Student: How does an antibody grip a site where prolines and exposed nonpolar side chains lie among acidic residues? The target is a cyclophilin-like fold protein from Streptomyces.

Target sequence: MKVALRVGDTTTQATLTDNATARAFATTLPVTVEMSDMLERELYGALPEPLPVAEKNRQTDYQAGQLVYWPPGPGLAVYYKHAGPPVPAPGMVVLGTIDGGLDAFTGHDGTAKVTIDRTG

Starting antibody Fv: VH: QVQLQQSGAELVKPGASVKLSCKASGYKFTSSIINWVRQRPEQGLEWIGWISGYYGYTQYNEKFKGKATLTTDTSSSTAYMQLSRLTSEDSAVYFCARAGNNFGFEYWGQGTLVTVSA VL: DIVMTQSPATLSVTPGDRVSLSCRASQSVYKGLHWYQQKSHESPRLLIKYASTLESGIPSRFSGSGSGSDFTLSINSVEPEDVGVYYCQNSVLRPGTFGAGTKLELK

Co-folded model of the target and the binder:
């Protein structure tokens, strides 16, 4: 499944992973998330509703371009850079991968609104 | 109209346990984290840990592992902190607080005074 | 662990003074730094979020600046009701740690 991520005047696309958390996330779209830049590597913001989680799918590794779910928030993160400390255990669930254009998630002076919707 | 209402003051003897409560209203309890903070007399703020409202996941400051145990009751929108094996060093005000998207503590309970006295 | 160091520990002021309170992080927190005010016998109150954004309802005499590891809270004309303790907190560790505080008191 493809989704669009809109940040300011820029729109990028992502491909969702085939897991239960990502499928549940897709049913909540469209969603706008108020995000804060964490460590100059990710945008993070709270989701209005928790998603189902299989603990086996939580991981501490991440890559630039990943859209991830942090269960405790419950929160959504967009990693645009691989830098800084690892994600603390037990980690996050990967929801998908952004197809390109990661510069769209940088340079927002610490905060940004990200709107996510299906593309078809 | 977010409110965090904490339980009343406790006077307890060394070695005892106490369970403090923090009842949330005005927001969706299952969509947030409740943090707990200690403030001993004339001292600063110490983060104890947090608990997620829906999942019950916890993270503790290492200093408080074995001292504090966090739980929730989703049906009553209430977070709990149990403090065990109390000593005079545990005498303090204990706050609960709700974090916003940037993890700033935007809403605080009124605090619960715990006095540990022989 | 990220250590937050606040200075000075105590600041004695006269109403109308312009003051600056310092907070240093042992590692870069970018703009993930919040300021709180605690008046005597009250719960802490969020003043400034994300280094420089005033929380709703906070008087404009308060301002925050800084990024990375060095941060400043400024009060451009201190009022008597500003007496209290001011804490910084990093948000990097979800949540992060507090500094030891700066006590603001009247001369």
């Amino acid at each position: 499944m493809k989704v669009a991520l809109r940040v300011g005047d820029t729109t990028t696309q992502a491909t969702l992973t085939d897991n239960a958390t990502a499928r549940a996330f897709a049913t909540t779209l469209p969603v706008t998330v108020e995000m804060s830049d964490m460590l100059e590597r990710e945008l993070y913001g709270a989701l209005p509703e928790p998603l189902p989680v299989a603990e086996k799918n939580r991981q501490t590794d991440y890559q630039a371009g990943q859209l991830v779910y942090w269960p405790p928030g419950p929160g959504l993160a967009v990693y645009y850079k691989h830098a800084g400390p690892p994600v603390p255990a037990p980690g996050m669930v990967v929801l998908g991968t952004i197809d390109g254009g990661l510069d769209a998630f940088t340079g927002h002076d610490g905060t940004a609104k990200v709107t996510i919707d299906r593309t078809g | 109209q977010v409110q965090l209402q904490q339980s009343g003051a406790e006077l307890v003897k060394p070695g005892a346990s106490v369970k403090l409560s923090c009842k949330a209203s005005g927001y969706k309890f299952t969509s947030s984290i409740i943090n707990w903070v200690r403030q001993r007399p004339e001292q600063g703020l110490e983060w104890i840990g947090w608990i997620s409202g829906y999942y019950g996941y916890t993270q503790y400051n290492e200093k408080f592992k074995g001292k504090a145990t966090l739980t929730t009751d989703t049906s009553s929108s209430t977070a709990y902190m149990q403090l065990s094996r109390l000593t005079s060093e545990d005498s303090a005000v204990y706050f609960c607080a709700r974090a916003g998207n940037n993890f700033g503590f935007e809403y605080w309970g009124q605090g619960t005074l715990v006095t540990v006295s022989a | 662990d990220i250590v937050m160091t606040q200075s000075p520990a105590t600041l004695s002021v006269t109403p109308g003074d312009r003051v600056s309170l310092s907070c240093r992080a042992s590692q870069s927190v970018y703009k993930g730094l919040h300021w709180y005010q605690q008046k005597s016998h009250e719960s802490p109150r969020l003043l400034i979020k994300y280094a420089s954004t005033l929380e709703s309802g906070i008087p404009s005499r308060f301002s925050g600046s800084g990024s990375g590891s060095d941060f400043t809270l400024s009060i451009n004309s201190v009022e008597p009701e500003d007496v209290g303790v001011y804490y910084c907190q990093n948000s990097v560790l979800r949540p992060g740690t507090f500094g030891a505080g700066t006590k603001l008191e009247l001369k």

Tutor: It must cover the nonpolar surface without stranding polar groups away from water. Every structure and binding effect here is computed, and however believable, none is measured. H: and L: mark the heavy and light chains, each numbered sequentially; target residues have no prefix. Each round is compared with the parent, the best design so far.

Student: H:Ile33 rests on Trp70 and Pro72. Would H:Ile33Pro hurt binding?

Tutor: Yes, it's predicted to hurt badly. Proline touches Gly73 instead, probably lacking the reach to cover those two rings.

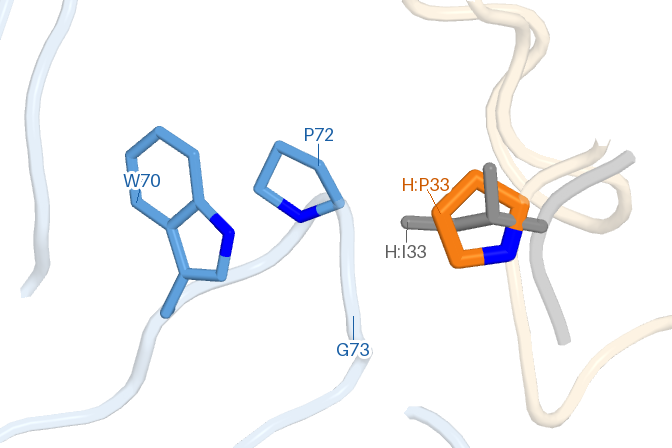
H:Ile33Pro near Trp70, Pro72 and Gly73, with the old side chain gray, the new one orange and target residues blue. These views use one predicted model apiece and draw its polar contacts as dashes; the text goes by what most predictions agree on, which may be fewer bonds.

Student: L:Arg94 forms a salt bridge with Glu42 and leans on Trp70. Would L:Arg94Ser tighten or loosen the grip?

Tutor: Neither, in the model. Serine makes no lasting contact, so the bridge may barely repay the cost of shedding water.

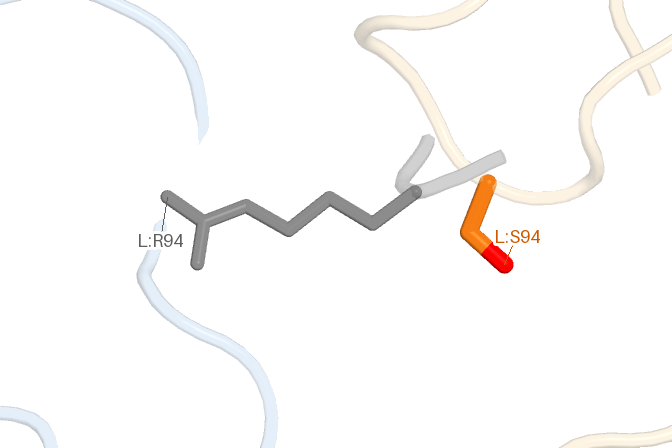
L:Arg94Ser, with no target residue close enough to draw.

Student: L:Tyr50 hydrogen-bonds to the Asp37 backbone and touches Gly110. Tell me whether L:Tyr50Ser gains or loses affinity.

Tutor: Neither; predicted affinity holds. Both contacts vanish, suggesting they matter little in this pose.

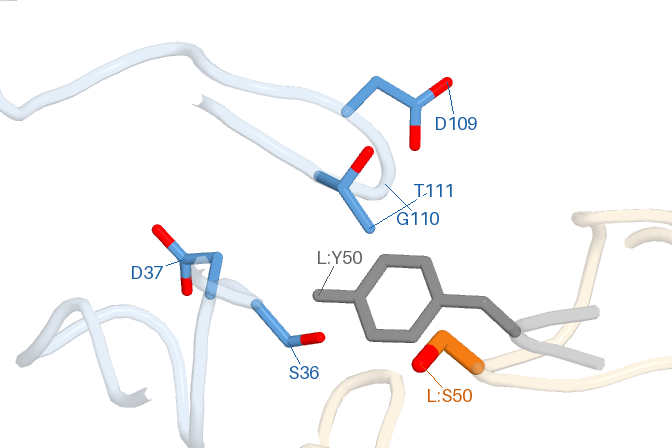
L:Tyr50Ser near Asp37 and Gly110.

Student: H:Tyr55 lies against Pro50, Val53 and Pro71, hydrogen-bonding to Tyr69 and the Leu51 backbone. Would H:Tyr55Arg hurt?

Tutor: Yes, severely, by prediction. No reliable binding pose emerges. A flexible, charged side chain probably suits this largely nonpolar niche poorly.

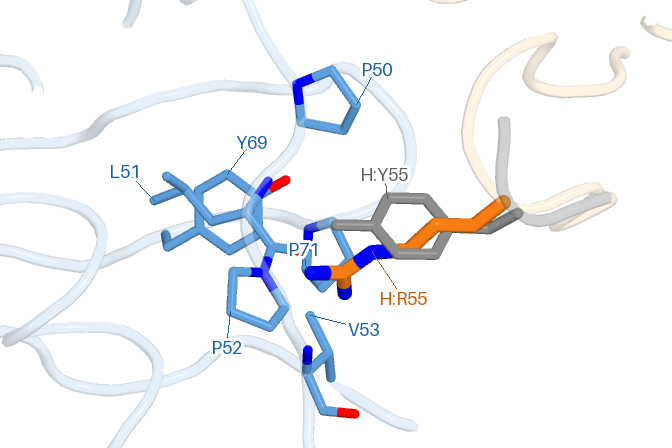
H:Tyr55Arg overlaid on the parent's pose, near Pro50, Val53, Tyr69 and Pro71.

Student: L:Tyr30 sits against Asp37 and Glu40. Does L:Tyr30Phe tighten or loosen things?

Tutor: Likely neither. Phenylalanine keeps both contacts and adds Gly110, so the hydroxyl looks dispensable here.

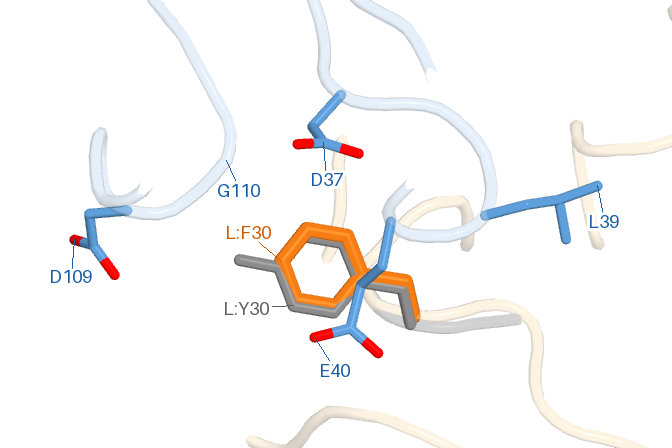
L:Tyr30Phe near Asp37, Glu40 and Gly110.

Student: H:Phe103 nestles against Met38, Tyr44 and Trp70. Does H:Phe103Leu gain or lose affinity?

Tutor: It loses predicted affinity. Leucine keeps only Trp70, and the light chain's bonds to Asp37 and Glu42 go too. Spanning this patch seems to take a broad ring.

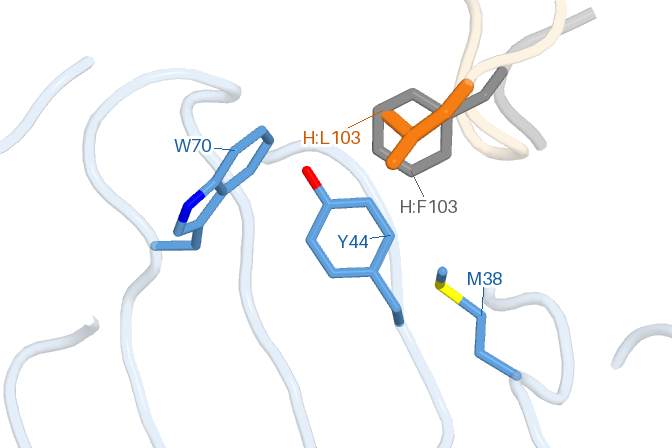
H:Phe103Leu near Met38, Tyr44 and Trp70.

Student: H:Ser31 hydrogen-bonds to the Pro48 backbone, and L:Arg94 still meets Glu42 and Trp70. Would H:Ser31Gly with L:Arg94Tyr hurt?

Tutor: No, it should help, actually, and this becomes the parent. The pose shifts: L:Tyr94 lies on Pro88, L:Tyr30 reaches Pro85, and H:Ser52 bonds to the Pro72 backbone. H:Gly31 only grazes Ala46, Gly73 and Pro74, while H:Tyr55 loses its hold. Aromatic faces fit well against proline rings, which may explain the gain, but neither swap can be credited alone.

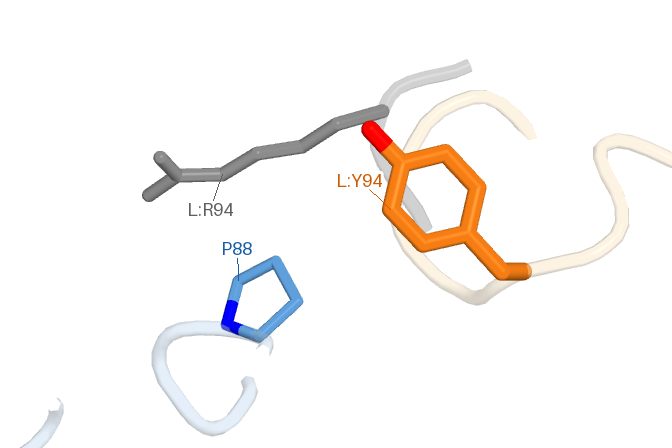
L:Arg94Tyr beside Pro88, with the old binder overlaid on the new pose.

Student: H:Gly100 has no stable contact, and L:Gly32 brushes Leu39. Would H:Gly100Ile with L:Gly32Gln tighten or loosen the grip?

Tutor: Neither, likely. Isoleucine finds no partner, while glutamine meets Met38 and Leu39 and bonds to the Leu39 backbone. Losses elsewhere, including the H:Ser52 bond, may offset that.

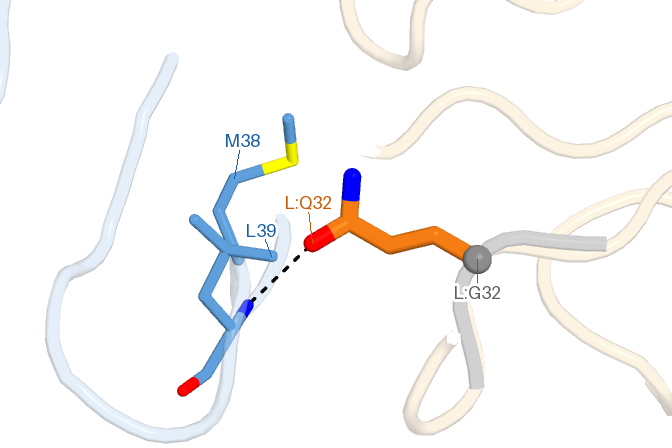
L:Gly32Gln near Met38 and Leu39, with the old binder overlaid on the new pose.

Student: H:Tyr55 now lacks a firm contact, and L:Val92 touches Leu39 and Pro85. Tell me whether H:Tyr55Lys with L:Val92Asp gains or loses affinity.

Tutor: It loses a great deal of predicted affinity, and no credible pose remains. Both swaps put charge near nonpolar surface, so either could be responsible.

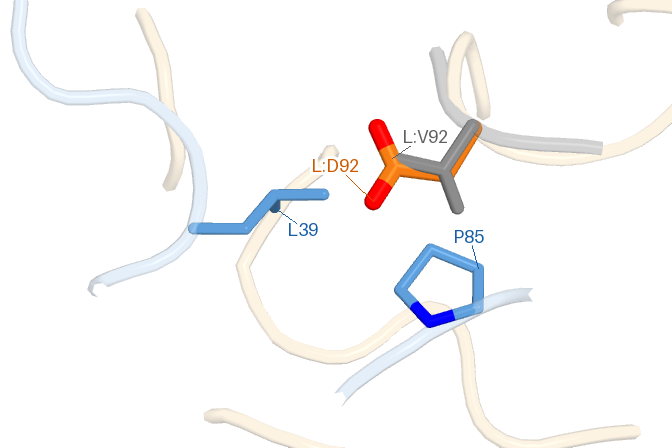
L:Val92Asp overlaid on the parent's pose, near Leu39 and Pro85.

Student: L:Gly32 skims Leu39, and L:Val92 covers Leu39 and Pro85. Would L:Gly32Gln with L:Val92Asp hurt?

Tutor: Yes, it's predicted to hurt greatly, again leaving the pose uncertain. Glutamine was tolerated earlier, so suspicion falls on aspartate, whose charge would be costly to bury there. It isn't tested alone, though.

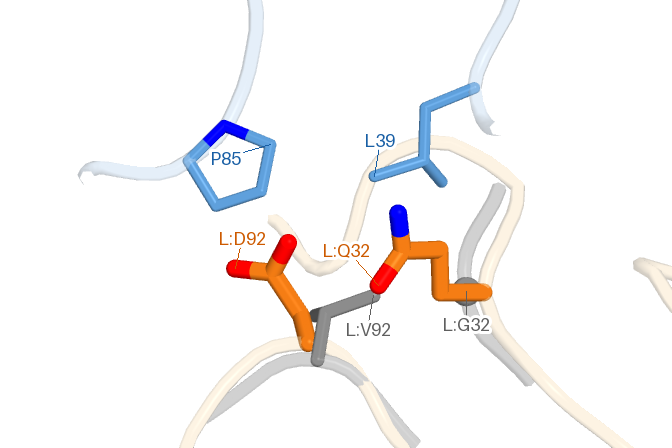
L:Val92Asp and L:Gly32Gln overlaid on the parent's pose, near Leu39 and Pro85.

Student: L:Lys31 makes only glancing contact with Leu39. Does L:Lys31Tyr tighten or loosen the grip?

Tutor: It loosens it sharply in the model, with no trustworthy pose. So faint a contact doesn't explain that. Perhaps positive charge matters near acidic Glu40, or the ring doesn't fit.

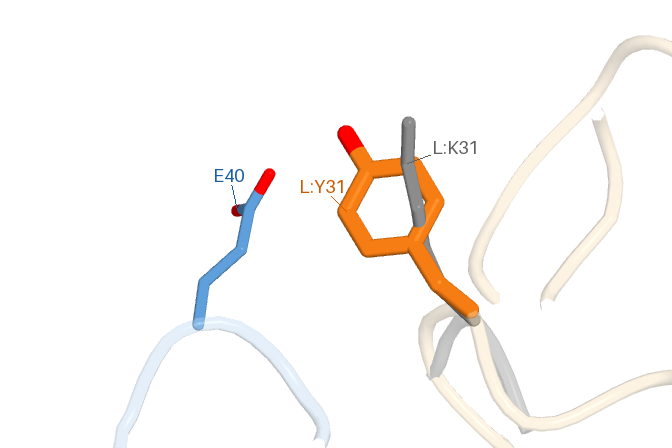
L:Lys31Tyr overlaid on the parent's pose, near Glu40.

Student: L:Tyr30 now lies on Gly84 and Pro85. Does L:Tyr30Trp gain or lose affinity?

Tutor: It gains predicted affinity and becomes the parent. Tryptophan keeps both contacts and adds Pro86, its larger face probably covering more of this proline-rich loop. Elsewhere, H:Asn101 gains a hydrogen bond to Ser36, and H:Phe103 leaves Tyr44.

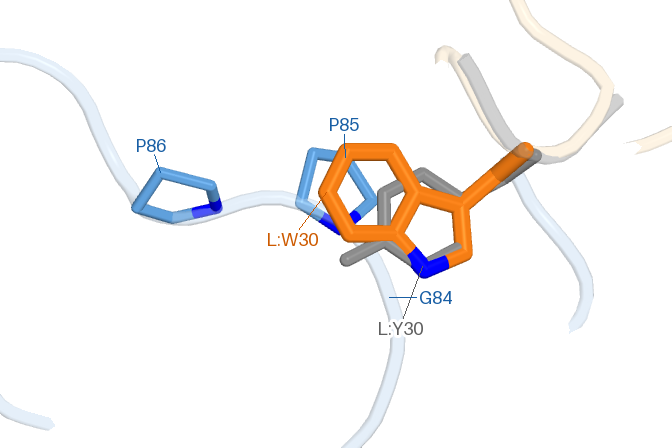
L:Tyr30Trp near Gly84, Pro85 and Pro86.

Student: H:Asn102 has no persistent contact, and L:Gly32 still brushes Leu39. Would H:Asn102Thr with L:Gly32Gln hurt?

Tutor: Yes, it's predicted to hurt. Threonine grazes Ser36 and Met38, and glutamine meets Met38 and Leu39. Hydrogen bonds from H:Lys28, H:Ser52 and H:Asn101 disappear, possibly outweighing the added packing. The swaps' effects can't be separated.

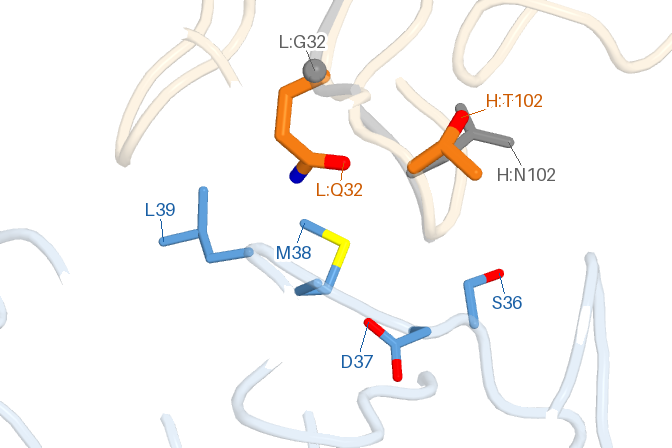
L:Gly32Gln and H:Asn102Thr near Ser36, Met38 and Leu39, with the old binder overlaid on the new pose.

Student: L:Tyr50 now rests on Met38 and Leu39, and L:Tyr94 on Pro88. Would L:Tyr50Leu with L:Tyr94Asp tighten or loosen the grip?

Tutor: Loosen it greatly, the model says, and it finds no convincing pose. Two rings go, and aspartate seems a poor partner for proline. Both positions tolerated serine, but that was before the pose shifted.

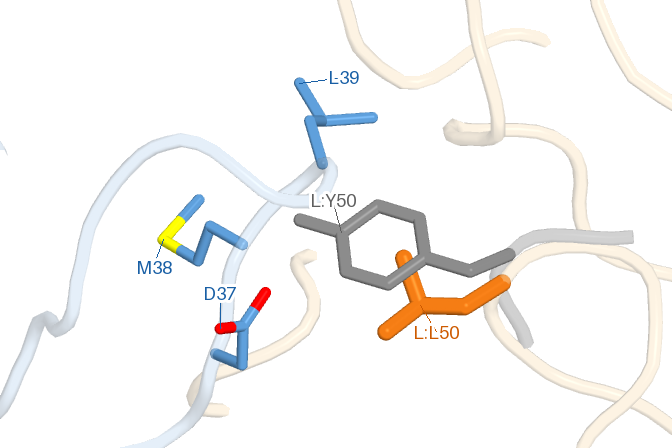
L:Tyr50Leu overlaid on the parent's pose, near Asp37, Met38 and Leu39.

Student: L:Trp30 spans Gly84, Pro85 and Pro86, while L:Tyr94 touches Pro88. Tell me whether L:Trp30Tyr with L:Tyr94Phe gains or loses affinity.

Tutor: It's expected to lose affinity. Tyrosine gives up Pro86, and phenylalanine makes no stable contact. Undoing the tryptophan swap could account for the loss, so the value of the L:Tyr94 hydroxyl stays open.

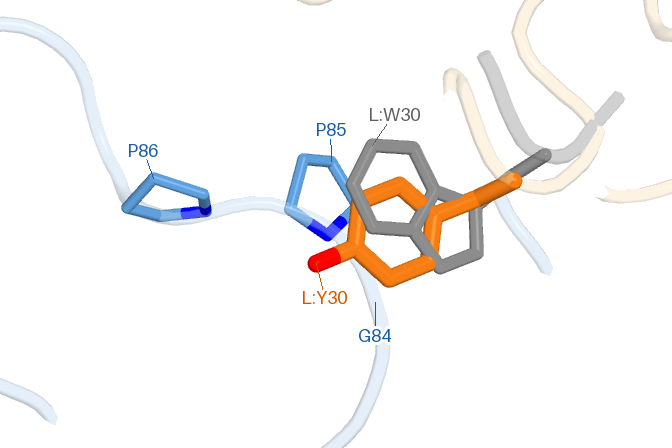
L:Trp30Tyr near Gly84, Pro85 and Pro86.

Student: H:Tyr57 hydrogen-bonds to Glu55 and presses against it, Pro71 and Pro72. Would H:Tyr57Ser hurt?

Tutor: Yes, the predicted loss is large, with no dependable pose. Serine keeps a hydroxyl, but presumably can neither reach Glu55 nor cover the prolines.

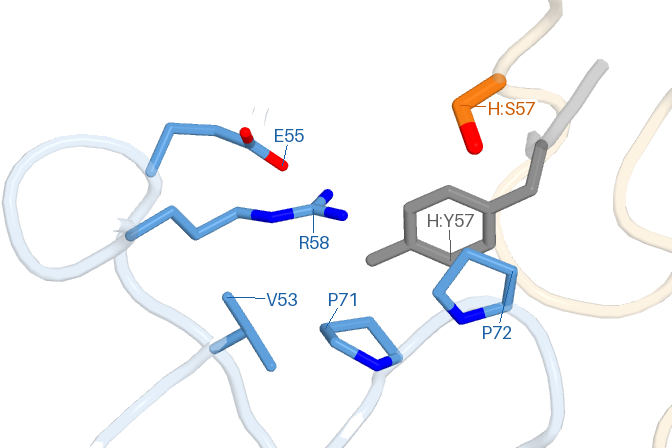
H:Tyr57Ser near Glu55, Pro71 and Pro72.

Student: H:Gly31 skims Ala46, Gly73 and Pro74, and H:Ser32 skims Gly73. Would H:Gly31Ser with H:Ser32Gly tighten or loosen the grip?

Tutor: Neither, likely. Serine also brushes Leu47, glycine forms a backbone hydrogen bond with Gly73, and H:Tyr55 regains contacts. H:Ser52 and H:Asn101 lose hydrogen bonds, so the trade may be even. Glycine at H:31 doesn't look essential.

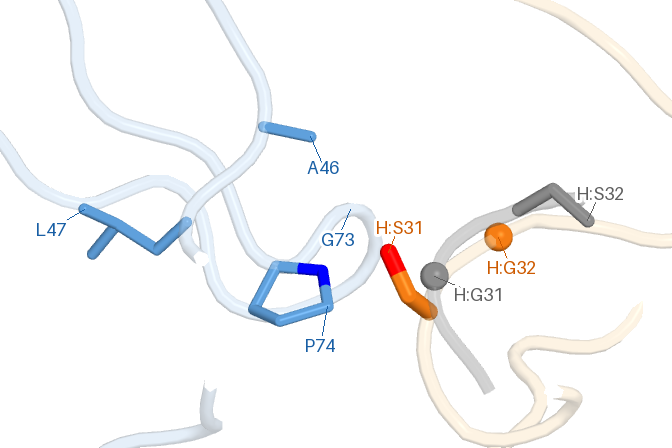
H:Gly31Ser and H:Ser32Gly near Ala46, Leu47, Gly73 and Pro74.

Student: Which design comes out best overall?

Tutor: The one carrying H:Ser31Gly, L:Arg94Tyr and L:Tyr30Trp. It is predicted to bind better than the start, with a confidently modelled interface.

Final design: VH: QVQLQQSGAELVKPGASVKLSCKASGYKFTGSIINWVRQRPEQGLEWIGWISGYYGYTQYNEKFKGKATLTTDTSSSTAYMQLSRLTSEDSAVYFCARAGNNFGFEYWGQGTLVTVSA VL: DIVMTQSPATLSVTPGDRVSLSCRASQSVWKGLHWYQQKSHESPRLLIKYASTLESGIPSRFSGSGSGSDFTLSINSVEPEDVGVYYCQNSVLYPGTFGAGTKLELK

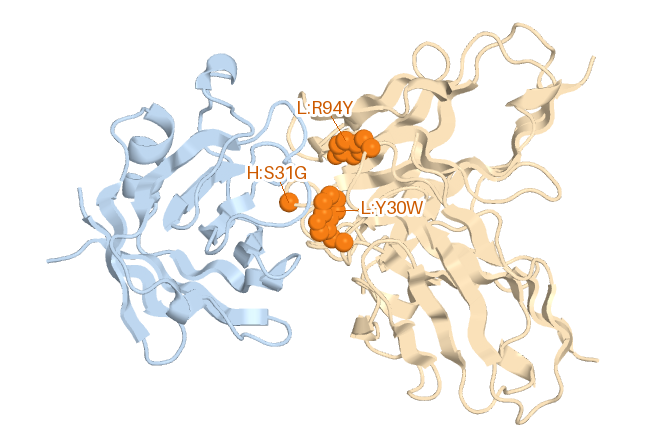
The whole final complex, with the target pale blue, the binder pale orange and side chains that differ from the start as orange spheres.

Student: So what does this target want from a binder?

Tutor: The predictions favor broad rings over its prolines and nonpolar patches: tryptophan at L:30 across Gly84 to Pro86, tyrosine at H:57 over Pro71 and Pro72 while bonding to Glu55, and phenylalanine at H:103 against Met38 and Trp70. Tyrosine at L:94 on Pro88 fits that pattern, though its contribution isn't isolated. They also favor nonpolar branched side chains, H:Ile33 on Trp70 and L:Val92 on Leu39 and Pro85. H:Trp50, H:Tyr54 and the polar bonds from H:Lys28, H:Ser52 and H:Asn101 help form the modelled interface but go untested.

The predictions argue against shrinking H:Tyr57 or H:Phe103, and against proline at H:33 or tyrosine at L:31. They disfavor positive charge at H:55 and, less certainly, aspartate at L:92 or L:94. Extra contacts alone, like those of L:Gln32, bring no predicted gain when bonds elsewhere are lost.